Designing a minibinder against a non-canonical purine NTP pyrophosphatase

The binder covers a mixed surface on its target: the edges of exposed strands, where backbone can pair with backbone, a helical face studded with acidic and basic side chains, and a loop that presents two phenylalanines. The target is the non-canonical purine NTP pyrophosphatase of Asticcacaulis benevestitus, from a family of enzymes that clear abnormal nucleotides. All structures and all verdicts on binding here were computed, not measured.

Target sequence: MLGRPVEAVAIDLTEIQALDTKSVSLFKAKEAYQRLQRTVIVDDTSLGLVALNGFPGALITWALKAGGNEILHRMLPPGAAPDALISTSIGYCDGERTEVVTGEVKGTVSQVSRGANGFGFDSIFIPEGESRTLAEMPDAEKDALSSRRLAIDALRVLLTT

Starting binder sequence: NDEEEKKHRIRVEVKDLEEYKKDPEGYIKLLDAVQRILDDILDVIKEVLPPDQEVVITLNLPQ

Predicted structure:
């Protein structure tokens, strides 16, 4: 891990307030390029509840900090379906082009956290077609259906055209 | 070409990394995930970007 040509840095970028990750990633990529004068790739992941019209969306980190993973189910109105959408947007800017791509995964939020294999909202999100949370799945299976993997694949296609 | 070293200087930020250190088990899982994510992104960079460019990557991974 150490000794690789990867350097950790801290960049205090402006974050616009929006529910969709596309808007957030687009703004962040442009700002990062202007400040750094370097090619940037920015990654933002969100979780939105269908019953709440996509809330918290890109504000997911604030929701999790306020009430932990289980707040997501608790925010649902009584009787509402627990349908949710994970969306990852990747913004790219190199000074000549600015691009945003998105990968999405449908699923539901569980009432209680389950599983120990993961971080963030992995223990509360059940992908469509599964009965397990992401945190109950092995890494290979999680990665195969990952919204981030979908976004990265889309970026590859976009940049090769 | 395949045997030639392509070098991109990669600088990475992981949002809220210090908060994850408070949970050692979760932090290990986070680091493993970050490594896999970076490997995927680096494959794209090596395939589609000119060599010797510096690329800055920011990852906002929900807690």
């Amino acid at each position: 891990m150490l000794g690789r040509p990867v350097e950790a840095v801290a960049i205090d970028l402006t974050e616009i307030q929006a529910l969709d990750t596309k808007s957030v990633s687009l703004f962040k990529a442009k700002e990062a390029y202007q400040r750094l004068q370097r090619t940037v790739i920015v990654d933002d992941t969100s979780l939105g509840l269908v019953a709440l019209n996509g809330f918290p969306g890109a504000l997911i980190t604030w929701a999790l900090k306020a009430g932990g993973n289980e707040i997501l189910h608790r925010m649902l109105p009584p009787g509402a379906a627990p349908d949710a959408l994970i969306s990852t947007s990747i913004g790219y800017c190199d000074g000549e082009r600015t691009e945003v791509v998105t990968g999405e995964v449908k699923g539901t939020v569980s009432q209680v956290s389950r599983g120990a294999n993961g971080f963030g909202f992995d223990s509360i999100f059940i992908p469509e077609g599964e009965s397990r949370t992401l945190a109950e799945m092995p890494d290979a299976e999680k990665d195969a259906l990952s919204s981030r993997r979908l976004a990265i694949d889309a970026l590859r296609v976009l940049l090769t055209t | 070409n395949d045997e030639e070293e392509k070098k991109h200087r990669i600088r990475v930020e992981v949002k809220d990394l210090e908060e994850y250190k408070k949970d050692p088990e979760g932090y290990i899982k986070l680091l493993d995930a970050v490594q896999r994510i970076l490997d995927d992104i680096l494959d794209v960079i090596k395939e589609v970007l000119p060599p010797d460019q510096e690329v800055v990557i920011t990852l906002n991974l929900p807690q």

In the starting model, the binder's first strand paired with the target around Glu7 and Val9, and its second strand with Thr39, Ile41 and Asp43. Its long third helix lay against target residues from Asp139 to Thr160, while Tyr20, Leu30 and Ala33 packed on the target's Phe119. Each round below altered the best design so far, and the result was carried forward only if it was predicted to bind better.

1. Round 1 made one substitution, L61M, in the loop near the binder's C-terminus. It was predicted to improve binding and became the best design so far. Leu61 had packed on the target's Phe119; Met61 kept that contact and added Arg148. The longer side chain probably reaches more of the surface. Elsewhere, the binder's Arg11 gained a salt bridge with the target's Glu7.

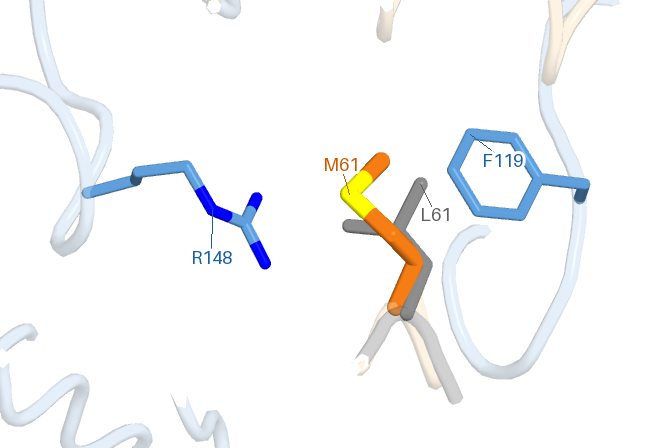
Close-up of L61M, with the old side chain in gray, the new one in orange and the target's Phe119 and Arg148 in blue. In every panel, a dashed line is a polar contact in that particular model; a bond that most other predictions lack is treated as absent in the text.

2. Round 2 tried E13Y, on the binder's first strand. The predicted effect was neutral, so the best design so far stayed in place. Glu13 had packed on the target's Val9, Ala10 and Ile11, and its side chain had hydrogen-bonded to the backbone of Ile11. Tyr13 kept the packing on Val9 and Ile11 but lost the hydrogen bond. Its larger aromatic surface may have offset that loss.

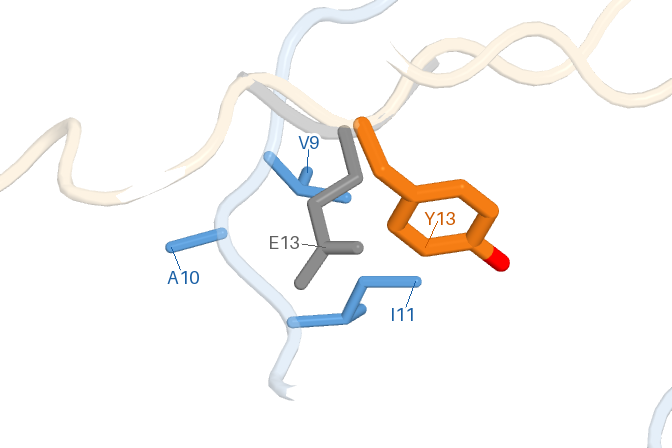
Close-up of E13Y beside the target's Val9, Ala10 and Ile11.

3. Round 3 combined two substitutions, R11I on the first strand and E54I in the loop before the second. Together they were expected to hurt binding, and were dropped. Arg11 had formed a salt bridge with the target's Glu7, and Glu54 one with the target's Arg38. Isoleucine kept some packing at each site, on Val9 and Arg38 respectively, but cannot replace a charge. The round does not show which loss mattered more.

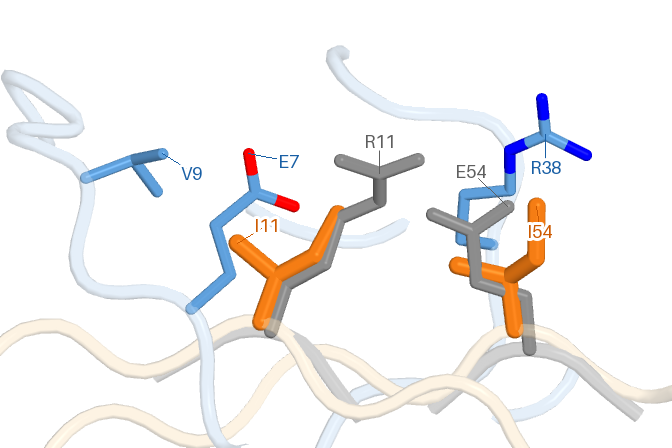
Close-up of R11I and E54I, with the target's Glu7, Val9 and Arg38.

4. Round 4 paired R36M with L42F, both on the third helix. The predicted effect was strongly negative, and the pair was not kept. Arg36 had made salt bridges with the target's Asp139 and Asp143, while Leu42 had packed on the target's Arg4. The altered binder could not be placed reliably, so there are no new contacts to compare. Methionine's lack of charge beside two acids is a likely factor, but L42F was not tested separately.

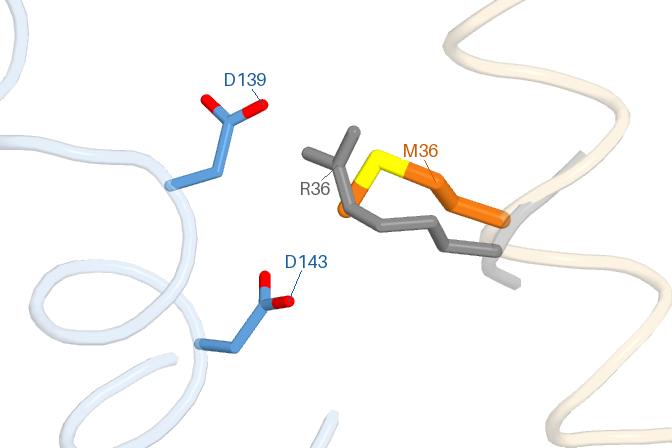
Close-up of R36M near the target's Asp139 and Asp143.

5. Round 5 joined R11K, on the first strand, to L38F, on the third helix. Binding was predicted to suffer, and the best design so far was retained. Lys11 kept both the salt bridge with the target's Glu7 and the packing on Val9. Phe38 packed on the target's Arg4 and Val6, where Leu38 had made no steady contact. Against this, the binder's Ile10 lost its packing on Val6. The contacts do not clearly explain the result.

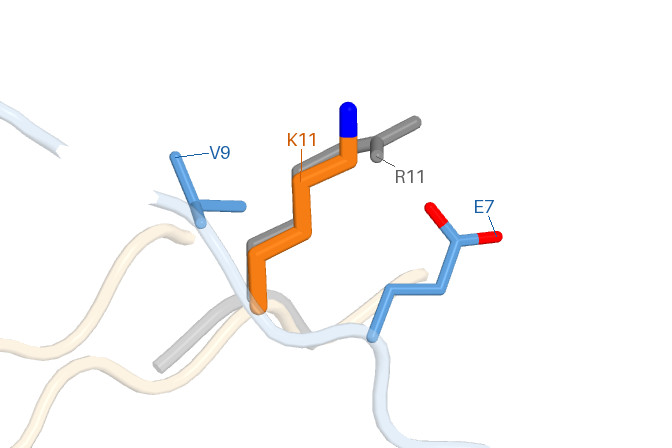
Close-up of R11K with the target's Glu7 and Val9.

6. Round 6 brought together N1S, at the binder's first residue, and T58Q, on its second strand. The pair was expected to help, and it became the best design so far. Position 1 touched nothing steadily before or after. Gln58 kept the backbone pairing with the target's Ile41 and Asp43, and its side chain added a hydrogen bond to the target's Lys28. That longer polar side chain is the likelier source of the gain, even though Arg11 lost its salt bridge with Glu7.

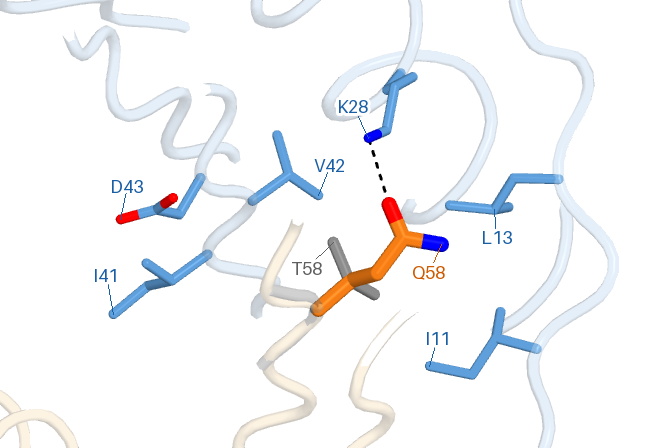
Close-up of T58Q among the target's Ile11, Leu13, Lys28, Ile41, Val42 and Asp43.

7. Round 7 combined G26I, on the third helix, with Q63N, at the binder's C-terminus. The predicted effect was positive, and both substitutions were carried forward. Gly26 had only grazed the target's Gly118 and Phe119, whereas Ile26 packed on Phe119, a plausible match of two hydrophobic side chains. Asn63 kept its packing on Phe121, its hydrogen bond to Asp122 and its backbone hydrogen bond to Arg148, but lost a side-chain hydrogen bond to Arg148. The two effects were not separated.

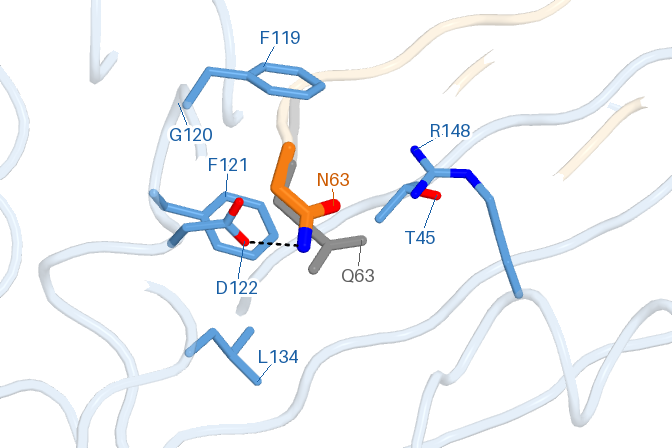
Close-up of Q63N, with the target's Thr45, Phe119, Gly120, Phe121, Asp122, Leu134 and Arg148.

8. Round 8 made three substitutions: D2N near the N-terminus, I10N on the first strand and N60Y on the second. Together they were predicted to impair binding severely, and were rejected. Position 2 had no steady contact either way. Asn10 lost Ile10's packing on the target's Val6, a hydrophobic residue that a polar side chain probably suits poorly. Tyr60 gave up Asn60's contacts with Asp44 and turned to Glu15 instead. The blame cannot be divided between positions 10 and 60.

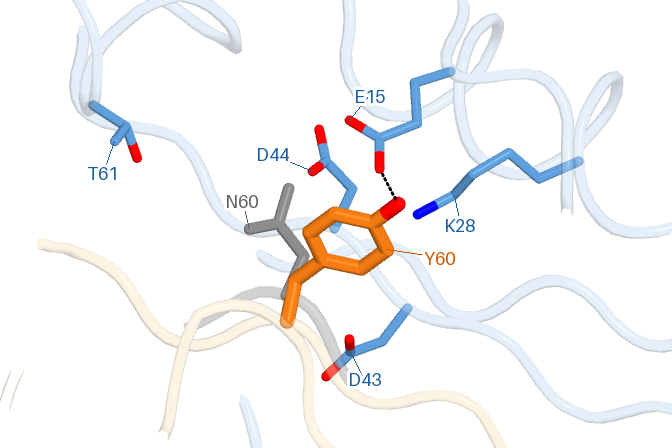
Close-up of N60Y near the target's Glu15, Lys28, Asp43, Asp44 and Thr61.

9. Round 9 paired I10L, on the first strand, with P62I, in the C-terminal loop. The combination was expected to hurt, so it went no further. Leu10 kept all of Ile10's contacts with the target's Pro5, Val6 and Glu7. Pro62 had packed on the target's Thr45, Ile60 and Phe121 and paired with Phe121 through the backbone; Ile62 only brushed Thr61. The contacts therefore point towards position 62, without proving it.

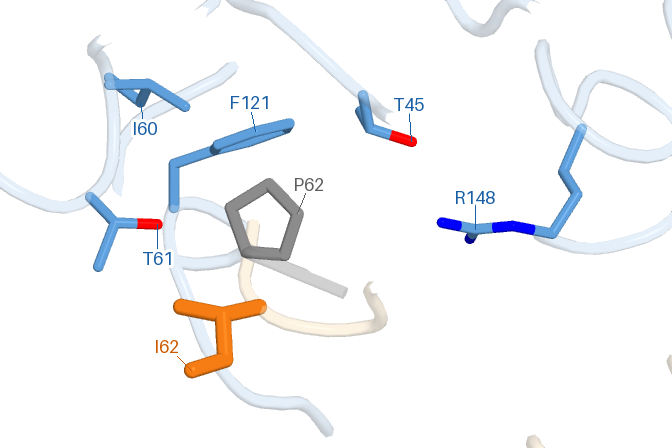
Close-up of P62I, with the target's Thr45, Ile60, Thr61, Phe121 and Arg148.

10. Round 10 tested V48G on the third helix, V55M on the second strand and P62S in the C-terminal loop. As a set they were predicted to impair binding, and were set aside. Gly48 nearly lost touch with the target's Leu159 and Thr160, as expected of a residue with no side chain to pack. Met55 still packed on Thr39 and Ile41. Ser62 exchanged Pro62's packing and backbone pairing for packing on Thr61 alone. No single substitution can be held responsible.

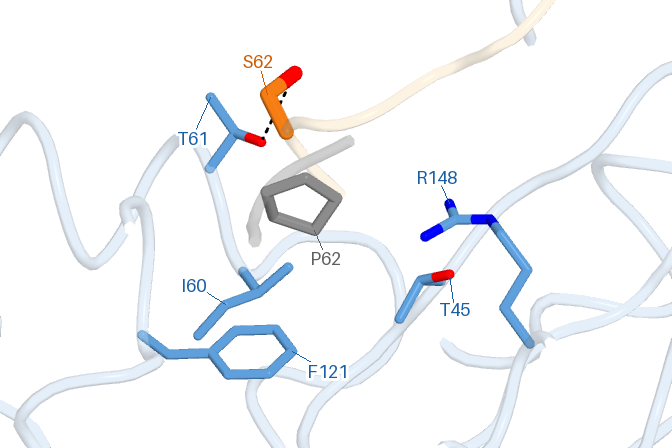
Close-up of P62S, with the target's Thr45, Ile60, Thr61, Phe121 and Arg148.

11. Round 11 combined H8F, in the loop before the first strand, with E54V, in the loop before the second. The predicted effect was negligible, and the best design so far stood. Phe8, like His8, barely met the target's Pro5. Val54 lost Glu54's salt bridge with the target's Arg38 but still packed against it. In this setting the missing charge pair was apparently tolerated, perhaps aided by a new salt bridge between the binder's Asp16 and the target's Lys65.

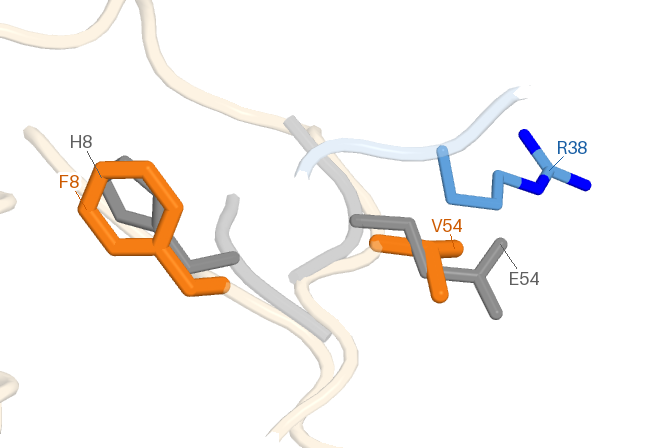
Close-up of E54V and H8F around the target's Arg38.

12. Round 12 made E5Q, on the first helix, and V44I, on the third. Predicted binding was essentially unchanged, and neither was adopted. Position 5 had no steady contact with either residue. Ile44 kept Val44's packing on the target's Arg156 and added Leu155, as a slightly larger hydrophobic side chain might. Meanwhile the binder's Ile26 lost its packing on Phe119, and Arg36 its packing on Asp143, which may have cancelled the gain.

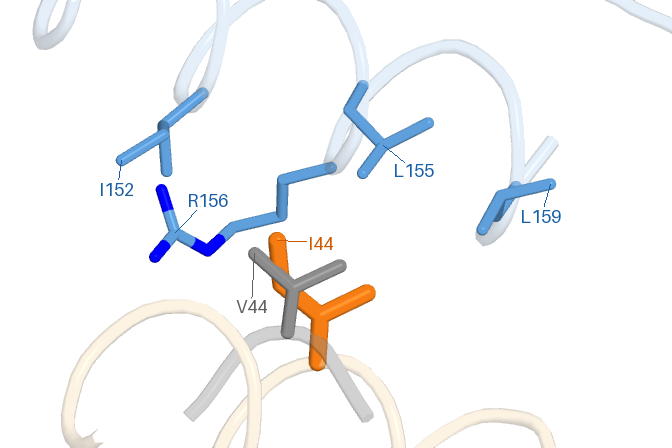
Close-up of V44I by the target's Ile152, Leu155, Arg156 and Leu159.

13. Round 13 made Q58F alone, on the second strand. It was predicted to leave binding about where it was, and was not carried forward. Phe58 gave up the hydrogen bond to the target's Lys28 but packed on Leu13, Ala32, Leu36 and Val42, with its backbone pairing intact. The aromatic ring suits those hydrophobic neighbors, yet contacts on the first strand weakened, including Ile10 on Val6. Gains and losses may have balanced.

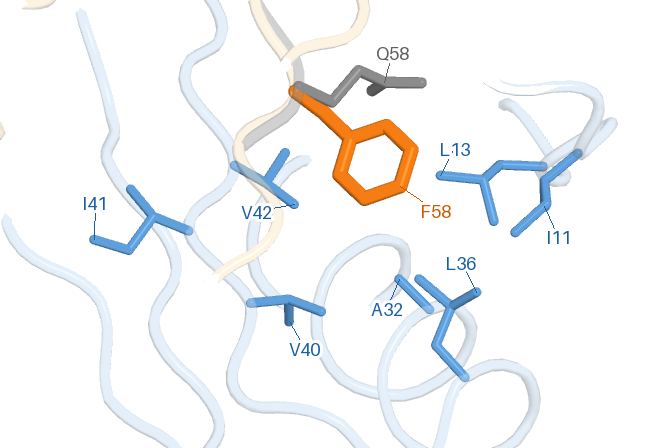
Close-up of Q58F among the target's Leu13, Ala32, Leu36, Val42 and nearby strand residues.

14. Round 14 changed one residue on the third helix, D43E. No meaningful change in binding was predicted, and the best design so far was kept. Both Asp43 and Glu43 only grazed the target's Arg156. Since the charge is the same and the contact slight, a neutral result is unsurprising.

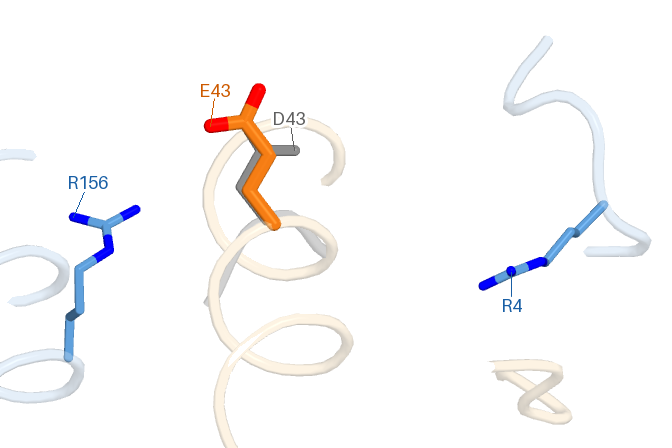
Close-up of D43E near the target's Arg4 and Arg156.

15. Round 15 combined I37T, on the third helix, with V56D and Q58F, on the second strand. The trio was predicted to improve binding and became the best design so far. Thr37 kept the packing on the target's Arg148. Asp56 lost Val56's contact with Ile11 but formed a salt bridge with Arg38, a natural match of opposite charges. Phe58 again filled the hydrophobic patch, now reaching Val9 and Ile11 too. As Q58F alone had been neutral, the gain probably depended on its partners, though which one is unresolved.

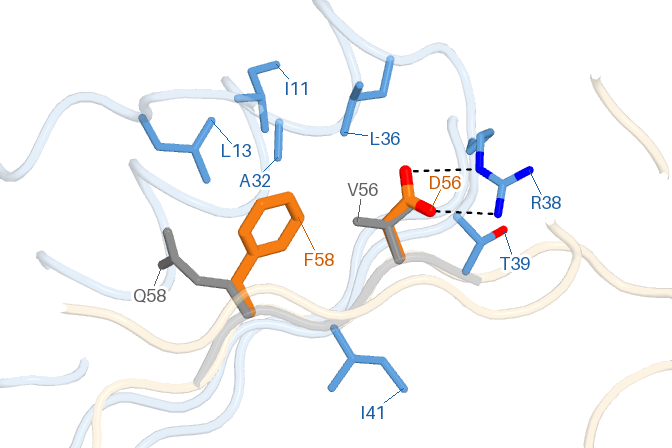
Close-up of Q58F and V56D, with the target's Ile11, Leu13, Ala32, Leu36, Arg38, Thr39 and Ile41.

16. Round 16 made V55Q alone, on the second strand. It was expected to hurt binding and was discarded. Val55 had packed on the target's Thr39 and Ile41; Gln55 kept Thr39, lost Ile41 and gained a backbone hydrogen bond to Arg38. A polar side chain is probably a poor partner for Ile41. Nearby, the binder's Gln53 also lost its hydrogen bond to Thr39.

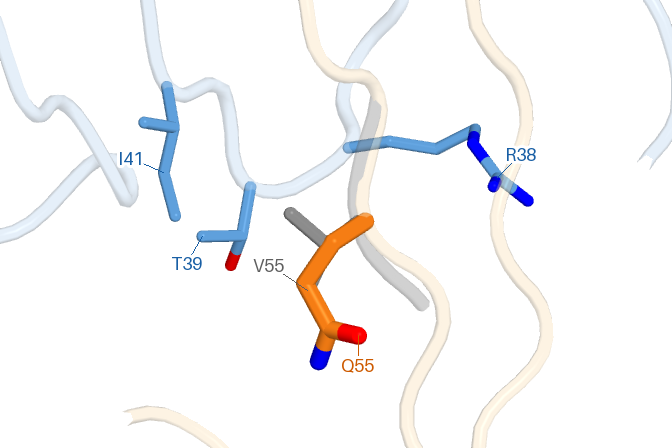
Close-up of V55Q with the target's Arg38, Thr39 and Ile41.

17. Round 17 paired H8V, in the loop before the first strand, with R11L, on that strand. The predicted effect was strongly negative, and the pair was dropped. His8 had packed on the target's Glu7 and made a backbone hydrogen bond to Arg38; Val8 had no steady contact. Arg11 had packed on Glu7, Val9 and Arg38, while Leu11 barely reached Val9 and Ile11. An uncharged side chain probably suits acidic Glu7 less well, but the two changes were not separated.

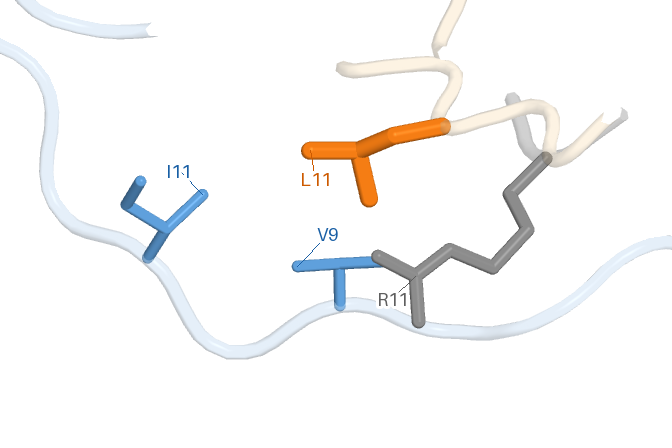
Close-up of R11L, with the old binder laid onto the new pose beside the target's Val9 and Ile11.

The best design overall was the one from round 15, predicted to bind far better than the starting design.

Final binder sequence: SDEEEKKHRIRVEVKDLEEYKKDPEIYIKLLDAVQRTLDDILDVIKEVLPPDQEVDIFLNMPN

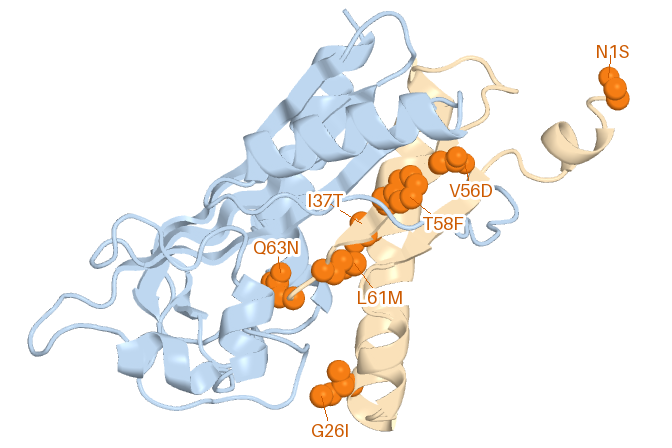
The whole final complex, with the target in pale blue, the binder in pale orange and the side chains that differ from the start as orange spheres.

What this target wants from a binder, as far as the predictions go, is a second strand that pairs with Thr39, Ile41 and Asp43 and carries the right side chains. Position 55 favors a hydrophobic residue against Ile41; glutamine there was unfavorable on its own. Position 58 accepts glutamine or phenylalanine, the latter filling the patch of Leu13, Ala32, Leu36 and Val42. An acid at position 56 can meet Arg38, though its benefit was seen only in combination.

At the C-terminal end, methionine at 61 was favored on its own. Proline at 62 looks worth keeping, since both rounds that replaced it fared worse, though each also changed other residues. On the third helix, the predictions favor arginine at 36, facing Asp139 and Asp143, and a hydrophobic residue at 48. On the first strand, they favor a hydrophobic residue at 10 and arginine at 11, where isoleucine, lysine and leucine all appeared in losing pairs. None of these was tested alone.

What to avoid is a polar side chain against the hydrophobic strand residues, and the careless removal of a charge that faces an opposite one. That second rule is not absolute: losing Glu54's salt bridge with Arg38 accompanied a worse result in one pair and a neutral one in another.